User: The target is a DUF7344 domain-containing protein: MQYLVWRVGHAETPIERDPLAAALAAWYRDELGKESADEHQMAVMLHHVLLPKLEDADLIDRTPAGISPTQLTEQVVPVLRGRFDGGSYDRNDGGTS

The starting minibinder is: PSPEERRNVAALDRAAETKRRTGDPGAALRVVERRLPGVPPRVQRALAVIVVLHVPVEEALAQ

Folding the sequences together gives this model.
């Protein structure tokens, strides 16, 4: 969930459900070791449970172009930063070059 | 990450743990309110929603 909101909040264009489901499934497998996570299972949960609840809470907006952030999403993302931005596995600088 | 960013993450983890133990989304919100008092109330409620939904997704994927 936190990754979902983080991903939506950093998208430059609306995200379609199936690509979002693929990204979530990959993240659960790679970062959390949830080997059973797959794109189809994630797409089912998004469609039936997660997206409706997030939309009801004003955390996403479903448009014909896809899933878009709201003003509330943008205020939530900074609080999540310590979990995703502080994970600096992609750091190419360590000062020890 | 900054000390502030570490506290934010810890507060969200504590709220998720509380929801997992009690099944009570209201208890999760009270944890967020208590541990993140500088965060606006609308944002606190949104964070509680995210935390509450995180628990069922995690459980569904655990098999």
């Amino acid at each position: 969930m936190q990754y979902l909101v983080w991903r939506v909040g950093h998208a430059e264009t609306p995200i379609e459900r199936d690509p979002l489901a693929a990204a979530l499934a990959a993240w659960y497998r790679d970062e959390l070791g949830k080997e059973s996570a797959d794109e189809h299972q994630m797409a089912v949960m998004l469609h039936h449970v997660l997206l409706p609840k997030l939309e009801d809470a004003d955390l996403i907006d479903r448009t014909p172009a896809g899933i878009s952030p709201t003003q509330l999403t943008e205020q939530v993302v900074p609080v999540l930063r310590g979990r995703f931005d502080g994970g600096s596995y992609d750091r190419n600088d360590g000062g020890t070059s | 990450p900054s000390p502030e960013e570490r506290r934010n993450v810890a507060a969200l983890d504590r709220a998720a743990e509380t929801k997992r133990r009690t099944g009570d989304p209201g208890a999760a919100l009270r944890v967020v309110e208590r541990r993140l008092p500088g965060v606006p109330p609308r944002v606190q409620r949104a964070l509680a929603v995210i935390v509450v939904l995180h628990v069922p997704v995690e459980e569904a994927l655990a098999q």

Expert: All structures here are computed, and each swap's effect is inferred from how a model judges the interface, without any measurement.

User: What happens with binder swaps Gly23 to His, Pro25 to Glu and Arg35 to Met?

Expert: Computed binding stays about level. These positions, in a loop and helix 2, make no lasting target contact before or after. The starting design remains the parent.

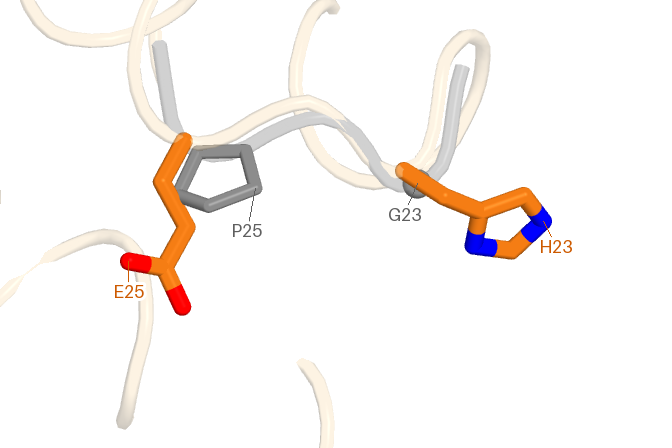
Gly23 to His and Pro25 to Glu, with old side chains gray and new ones orange; target residues, blue in close-ups, are too distant to appear. Each close-up shows one of several predicted models, with close polar atoms joined by dashes; some don't hold up in repeat predictions, and the text doesn't count them.

User: And Asn8 to Tyr, Val9 to Tyr, Leu47 to Ile and Leu53 to Glu?

Expert: This candidate is predicted to bind far worse, and the model cannot place it reliably. In the parent, Asn8 (helix 1) and Leu47 (helix 3) meet target Val79, Val9 meets target Gly82 and Arg83, and Leu53 rests against target Met1, Lys53 and Leu54. Burying a charge at 53 could be costly, as could the bulky tyrosines.

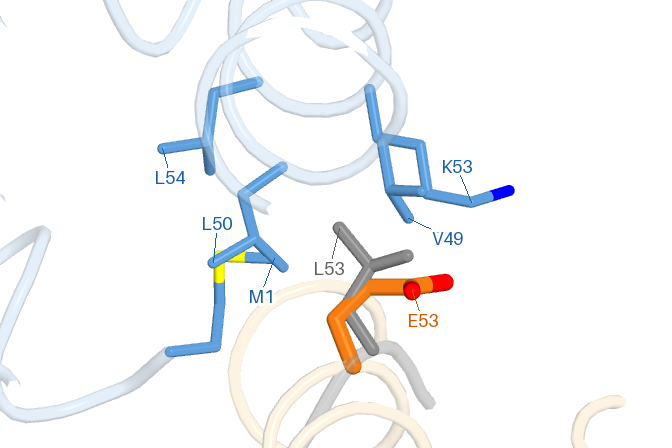
Leu53 to Glu, near target Met1, Lys53 and Leu54.

User: Glu5 to Asp alone?

Expert: It is predicted to be harmless. The shorter acid in helix 1 still touches target Gly82 and adds a salt bridge to target Arg81, perhaps too exposed to help. The parent stays.

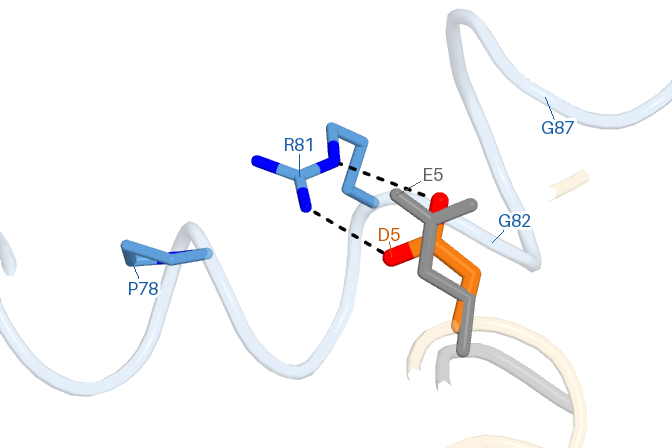
Glu5 to Asp, near target Arg81 and Gly82.

User: Val43 to Thr, Glu58 to Tyr and Ala60 to Gly, in helix 3?

Expert: Predicted binding hardly moves, so none is kept. Thr43 adds a hydrogen bond to target Gln75. Tyr58 reaches target Tyr28, Ala37 and Met42 and hydrogen-bonds to the Asp38 backbone, while Gly60 gives up faint contacts. Binder His54 and Val57 leave target Met1, possibly offsetting the gains.

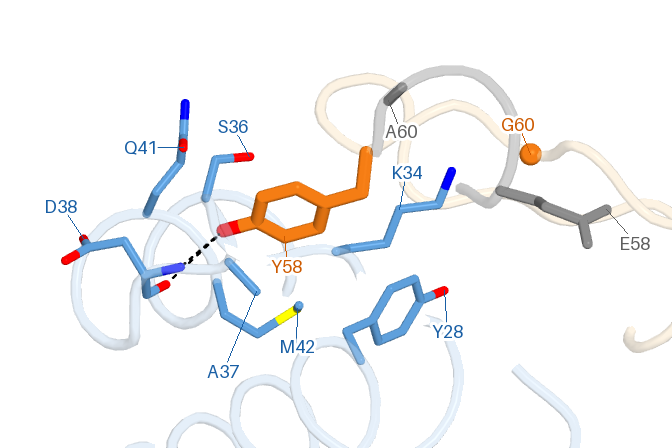
Glu58 to Tyr and Ala60 to Gly near target Tyr28, Asp38 and Met42, with the old binder overlaid on the new pose.

User: Asp13 to Glu, His54 to Lys, Ala60 to Pro and Leu61 to His?

Expert: Computed binding is essentially unchanged, and the parent stands. Glu13 loses the salt bridge to target Arg83, Lys54 leaves target Met1, and positions 60 and 61 disengage. Binder Val55 and Pro56 may compensate by settling against target Tyr28, Met42 and Met45.

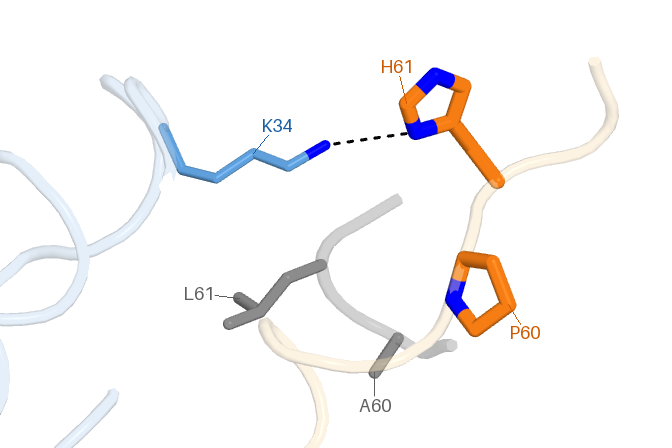
Leu61 to His and Ala60 to Pro near target Lys34, with the old binder overlaid on the new pose.

User: Asn8 to Leu, Leu47 to Ile and His54 to Met?

Expert: These are predicted to weaken binding greatly and are dropped. The contacts don't explain it: positions 8 and 47 still touch target Val79, and 54 still touches target Met1. Both candidates with Ile47 fare badly, but both also change Asn8.

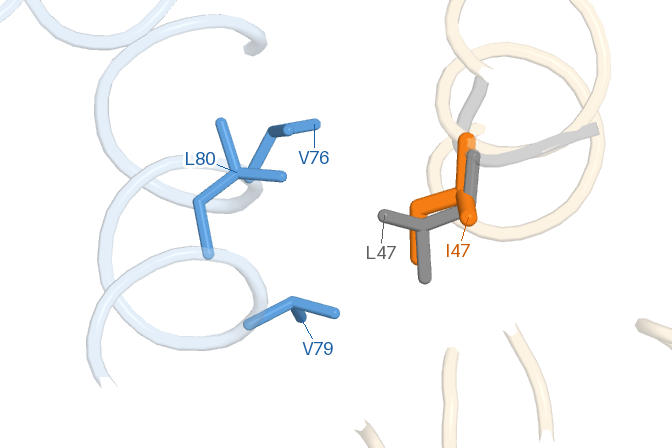
Leu47 to Ile, near target Val76, Val79 and Leu80.

User: Val43 to Leu, Ala46 to Val, Val49 to Ala and His54 to Tyr?

Expert: Computed binding goes down. Leu43, Val46 and Tyr54 keep their partners, but Ala49 no longer reaches target Ala57, and binder Leu53 loses target Leu54. Extra bulk at 43 and 46, against target Val76, Leu59 and Leu72, may unseat helix 3. The parent stays.

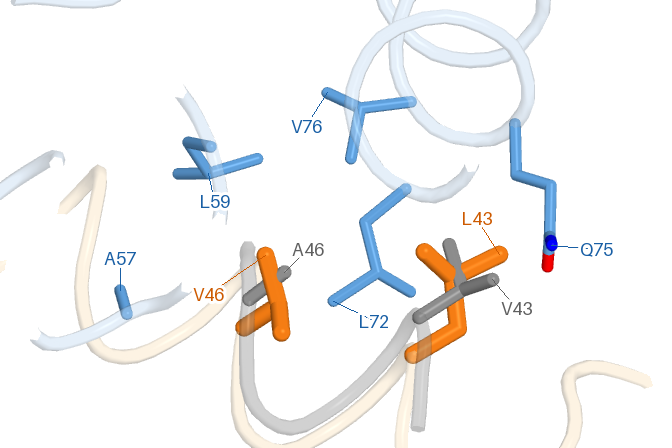
Val43 to Leu and Ala46 to Val, near target Leu59, Leu72 and Val76.

User: Pro1 to Ser, Ile50 to Leu and His54 to Phe?

Expert: This candidate is predicted to bind better and becomes the parent. Phe54 moves from target Met1 to Tyr28 and Leu32, suitable neighbors for a nonpolar ring. Leu50 keeps isoleucine's partners, target Met1, Gln2, Val5 and Leu59, while Ser1 only grazes the target. No single swap can be credited.

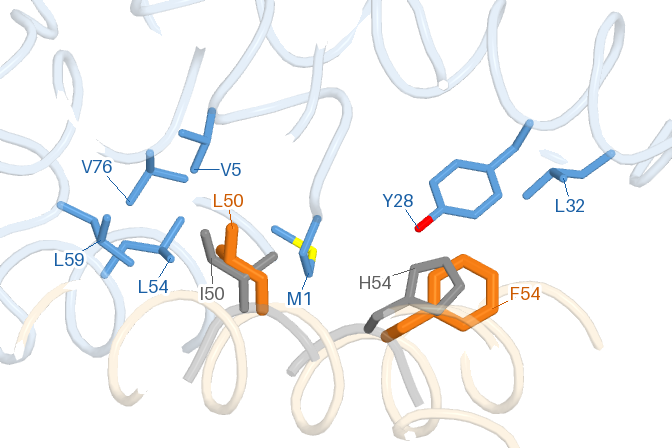
Ile50 to Leu and His54 to Phe, near target Met1, Val5, Tyr28 and Leu32.

User: Val9 to Glu, Pro25 to Glu and Val49 to Arg?

Expert: The set is predicted to be harmful and is discarded. Glu9 loses target Gly82 and forms no salt bridge with Arg83, Arg49 only skims target Asp56 and Ala57, and Glu25 touches nothing. Long charged side chains seem poor substitutes for compact valines here.

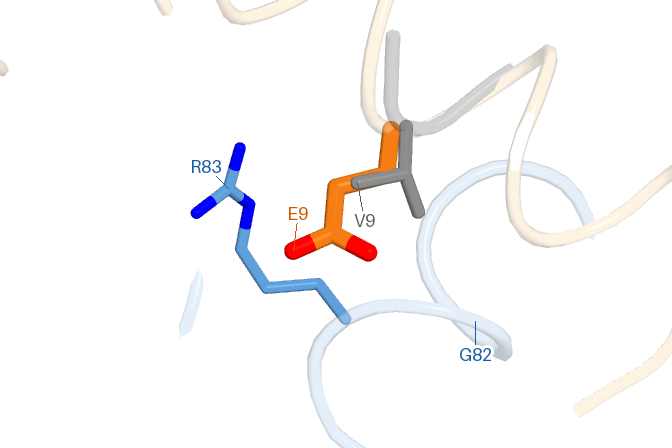
Val9 to Glu, near target Gly82 and Arg83.

User: Glu5 to Asp, Gly23 to His, Ala48 to Val and Leu50 to Ile?

Expert: Predicted binding holds steady, as does the parent. Asp5 again pairs with target Arg81, while His23 and Val48 stay clear of the interface. Ile50 matches leucine's contacts, suggesting either isomer fits.

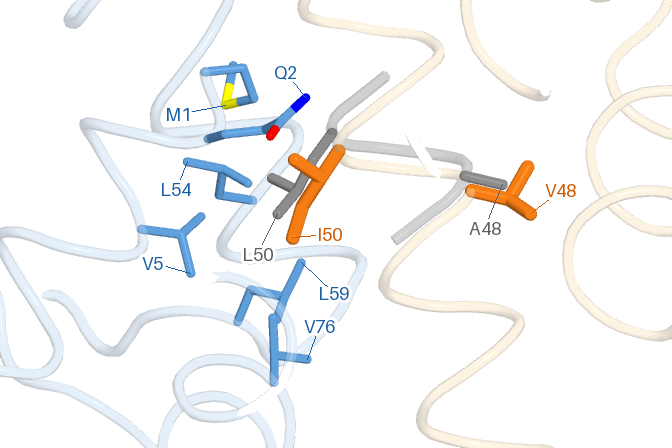
Leu50 to Ile and Ala48 to Val, near target Met1, Val5 and Leu59.

User: Pro56 to Phe alone?

Expert: Computed binding goes up sharply, making this the parent. Pro56, in helix 3, has no lasting target contact, whereas the phenyl ring lies on target Val49 and Leu50. Binder Phe54 also gains target Met1 and Trp27, and Val57 gains target Met42. Covering this greasy patch probably helps, and removing proline may steady the helix.

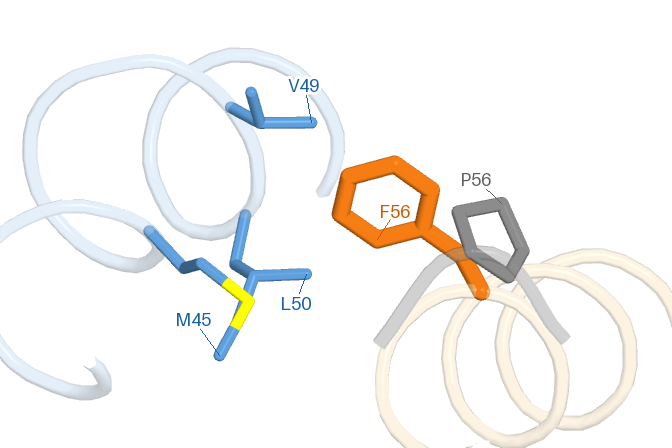
Pro56 to Phe, near target Met45, Val49 and Leu50.

User: Glu5 to Asp, Phe54 to His, Glu59 to Arg and Ala60 to Val?

Expert: Together they are predicted to strengthen binding, and all enter the parent. Asp5 forms its salt bridge to target Arg81. His54 gives up target Trp27 and Leu32 but hydrogen-bonds to Tyr28, which phenylalanine's ring cannot do. Val60 stays on target Met45, losing a backbone hydrogen bond to Gln41, and Arg59 makes no contact. Asp5 alone looked neutral earlier, so the source of the gain is uncertain.

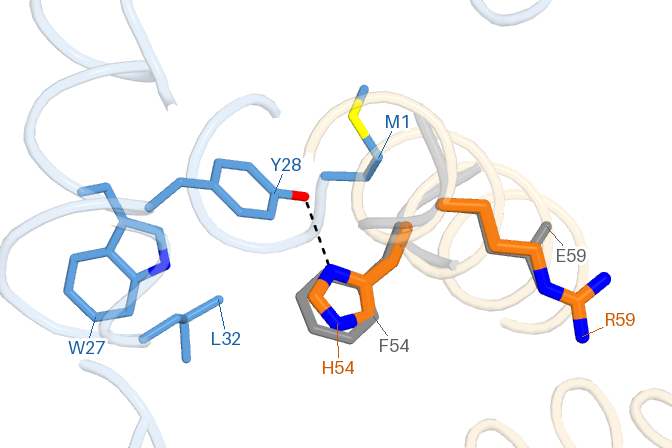
Phe54 to His and Glu59 to Arg, with target Met1, Trp27, Tyr28 and Leu32.

User: Asp5 to Asn, Leu12 to Gln, Leu36 to Phe and Leu50 to Val?

Expert: Computed binding drops steeply, so the parent stays. Val50 falls short of target Val5 and Leu59, probably underfilling that site. Although Phe36 leans on target Val79, helix 1 pulls away: uncharged Asn5 loses target Arg81, and Asn8, Val9 and Gln12 lose their contacts.

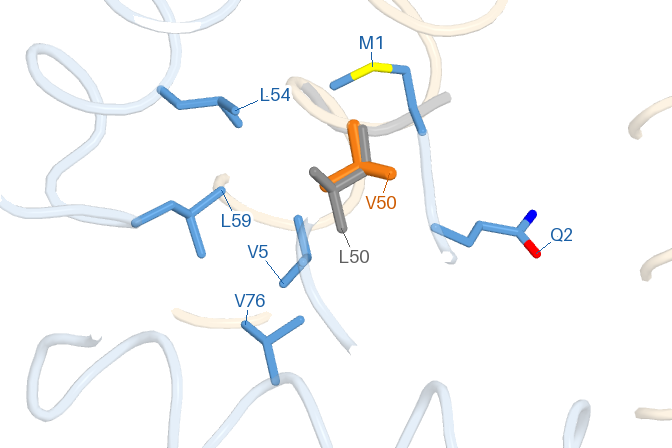
Leu50 to Val, near target Met1, Val5 and Leu59.

User: Asp5 to Glu, Asn8 to Lys and Val9 to Ile?

Expert: They are predicted to be neutral and are not kept. Glu5 loses the salt bridge to target Arg81, Lys8 still meets target Val79, and the larger Ile9 adds target Leu80. Helix 1 appears to tolerate some variation here.

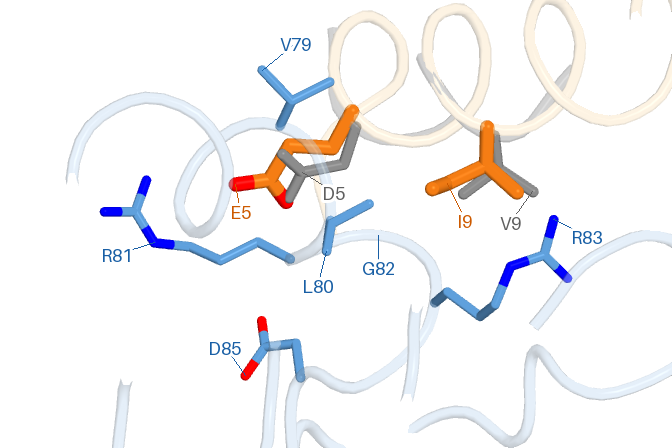
Val9 to Ile and Asp5 to Glu, near target Leu80, Arg81 and Arg83.

User: Ser1 to His, Leu12 to Lys and Leu47 to Val?

Expert: This candidate is predicted to bind much worse and is set aside. The binder shifts, Val47 trades target Val79 for Leu80 and Phe84, and Asp5 and Asn8 lose their partners. His1 and Lys12 make no contact. Branching close to the backbone at 47 may suit the site poorly, though a charge at 12 could also disturb packing.

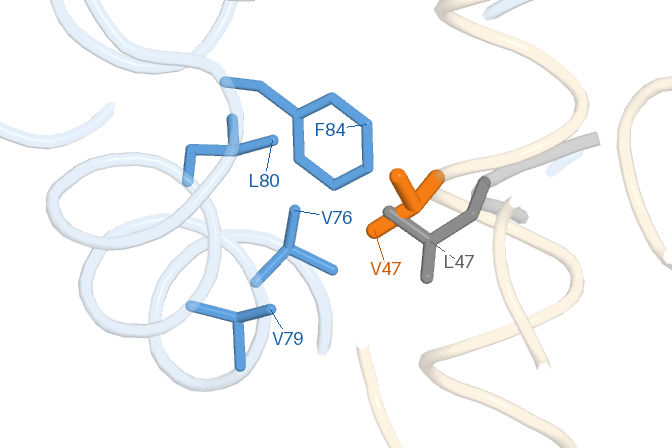
Leu47 to Val, near target Val79, Leu80 and Phe84.

User: Asp13 to Glu, with Phe56, Val57 and Val60 each to Tyr?

Expert: Predicted binding weakens, and the parent stands. Glu13 keeps the salt bridge to target Arg83, and Tyr60 stays on target Met45. Tyr56 and Tyr57 both lose target Leu50, though Tyr57 gains Met1 and Met42. Binder His54 loses its contacts, including the hydrogen bond to target Tyr28, suggesting crowding.

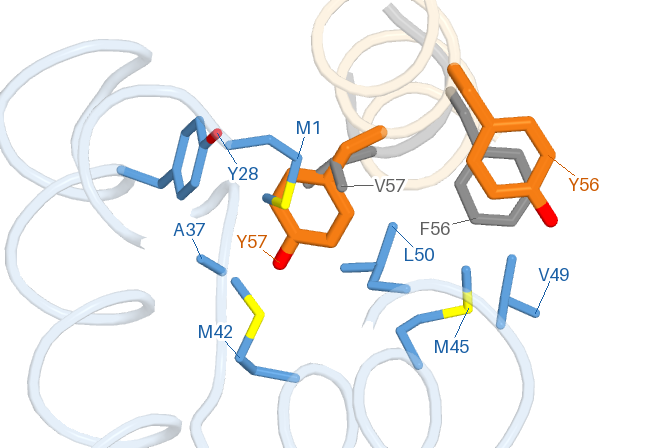
Val57 to Tyr and Phe56 to Tyr, near target Tyr28, Met45 and Leu50.

User: Asn8 to Phe, Arg42 to Met, Ala46 to Trp and Val57 to Trp?

Expert: Computed binding falls drastically, with no dependable placement, so these are dropped. Tryptophan is probably too large where Ala46 meets target Leu59 and Leu72, or where Val57 meets target Tyr28, Met45 and Leu50. Met42 also cannot form arginine's salt bridge to target Asp58.

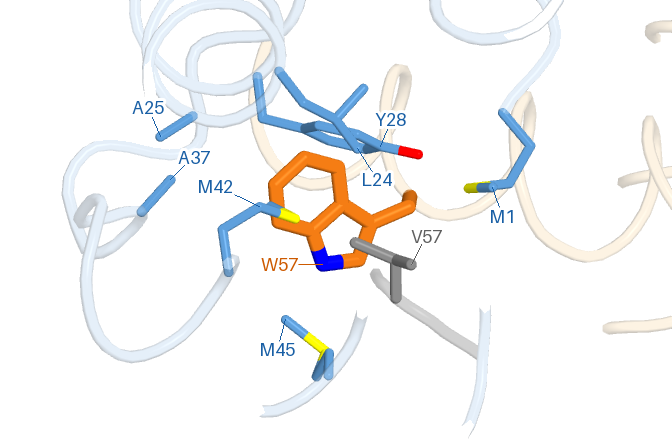
Val57 to Trp, overlaid on the parent's pose near target Tyr28, Met42 and Met45.

User: Arg42 to Ser alone?

Expert: It is predicted to be harmless, and the parent stays. Serine, in helix 3, loses the salt bridge to target Asp58 and only brushes target Leu72 and Gln75, so that charge pair appears dispensable.

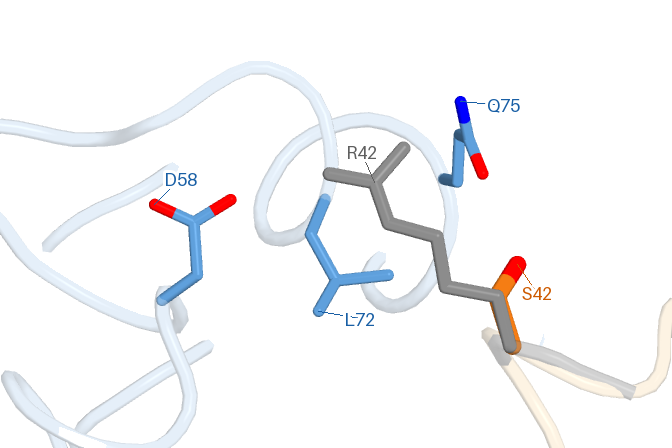
Arg42 to Ser, near target Asp58, Leu72 and Gln75.

User: Which design is best overall, and what does this target want?

Expert: The best is the current parent: SSPEDRRNVAALDRAAETKRRTGDPGAALRVVERRLPGVPPRVQRALAVLVVLHVFVERVLAQ

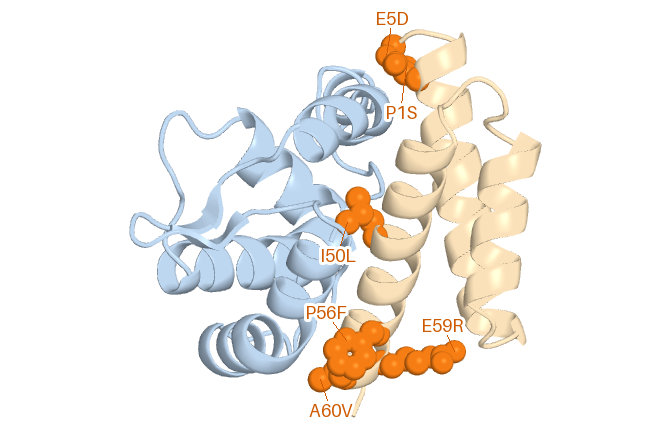
The final complex, target pale blue and binder pale orange, with side chains that differ from the start as orange spheres.

It carries Pro1 to Ser, Glu5 to Asp, Ile50 to Leu, Pro56 to Phe, Glu59 to Arg and Ala60 to Val, and is predicted to bind far better than the start.

The predictions favor a largely nonpolar face on binder helix 3. The clearest case is Phe56, over target Met45, Val49 and Leu50. Evidence from combined swaps also favors a small residue at 46, leucine at 47 and 53, leucine or isoleucine at 50, and valine at 49 and 57. His54 offers a hydrogen bond to target Tyr28, though phenylalanine also fits.

Helix 1 adds valine or isoleucine at 9 against target Gly82 and Arg83, and seems to need Leu12. The salt bridges from binder positions 5, 13 and 42 can each be absent with little predicted cost.

The predictions disfavor large rings at 8, 46 and 57, charges at 9, 49 and 53, polar residues at 12, valine at 50, and isoleucine or valine at 47. None of these appears as a lone swap, so each warning is tentative.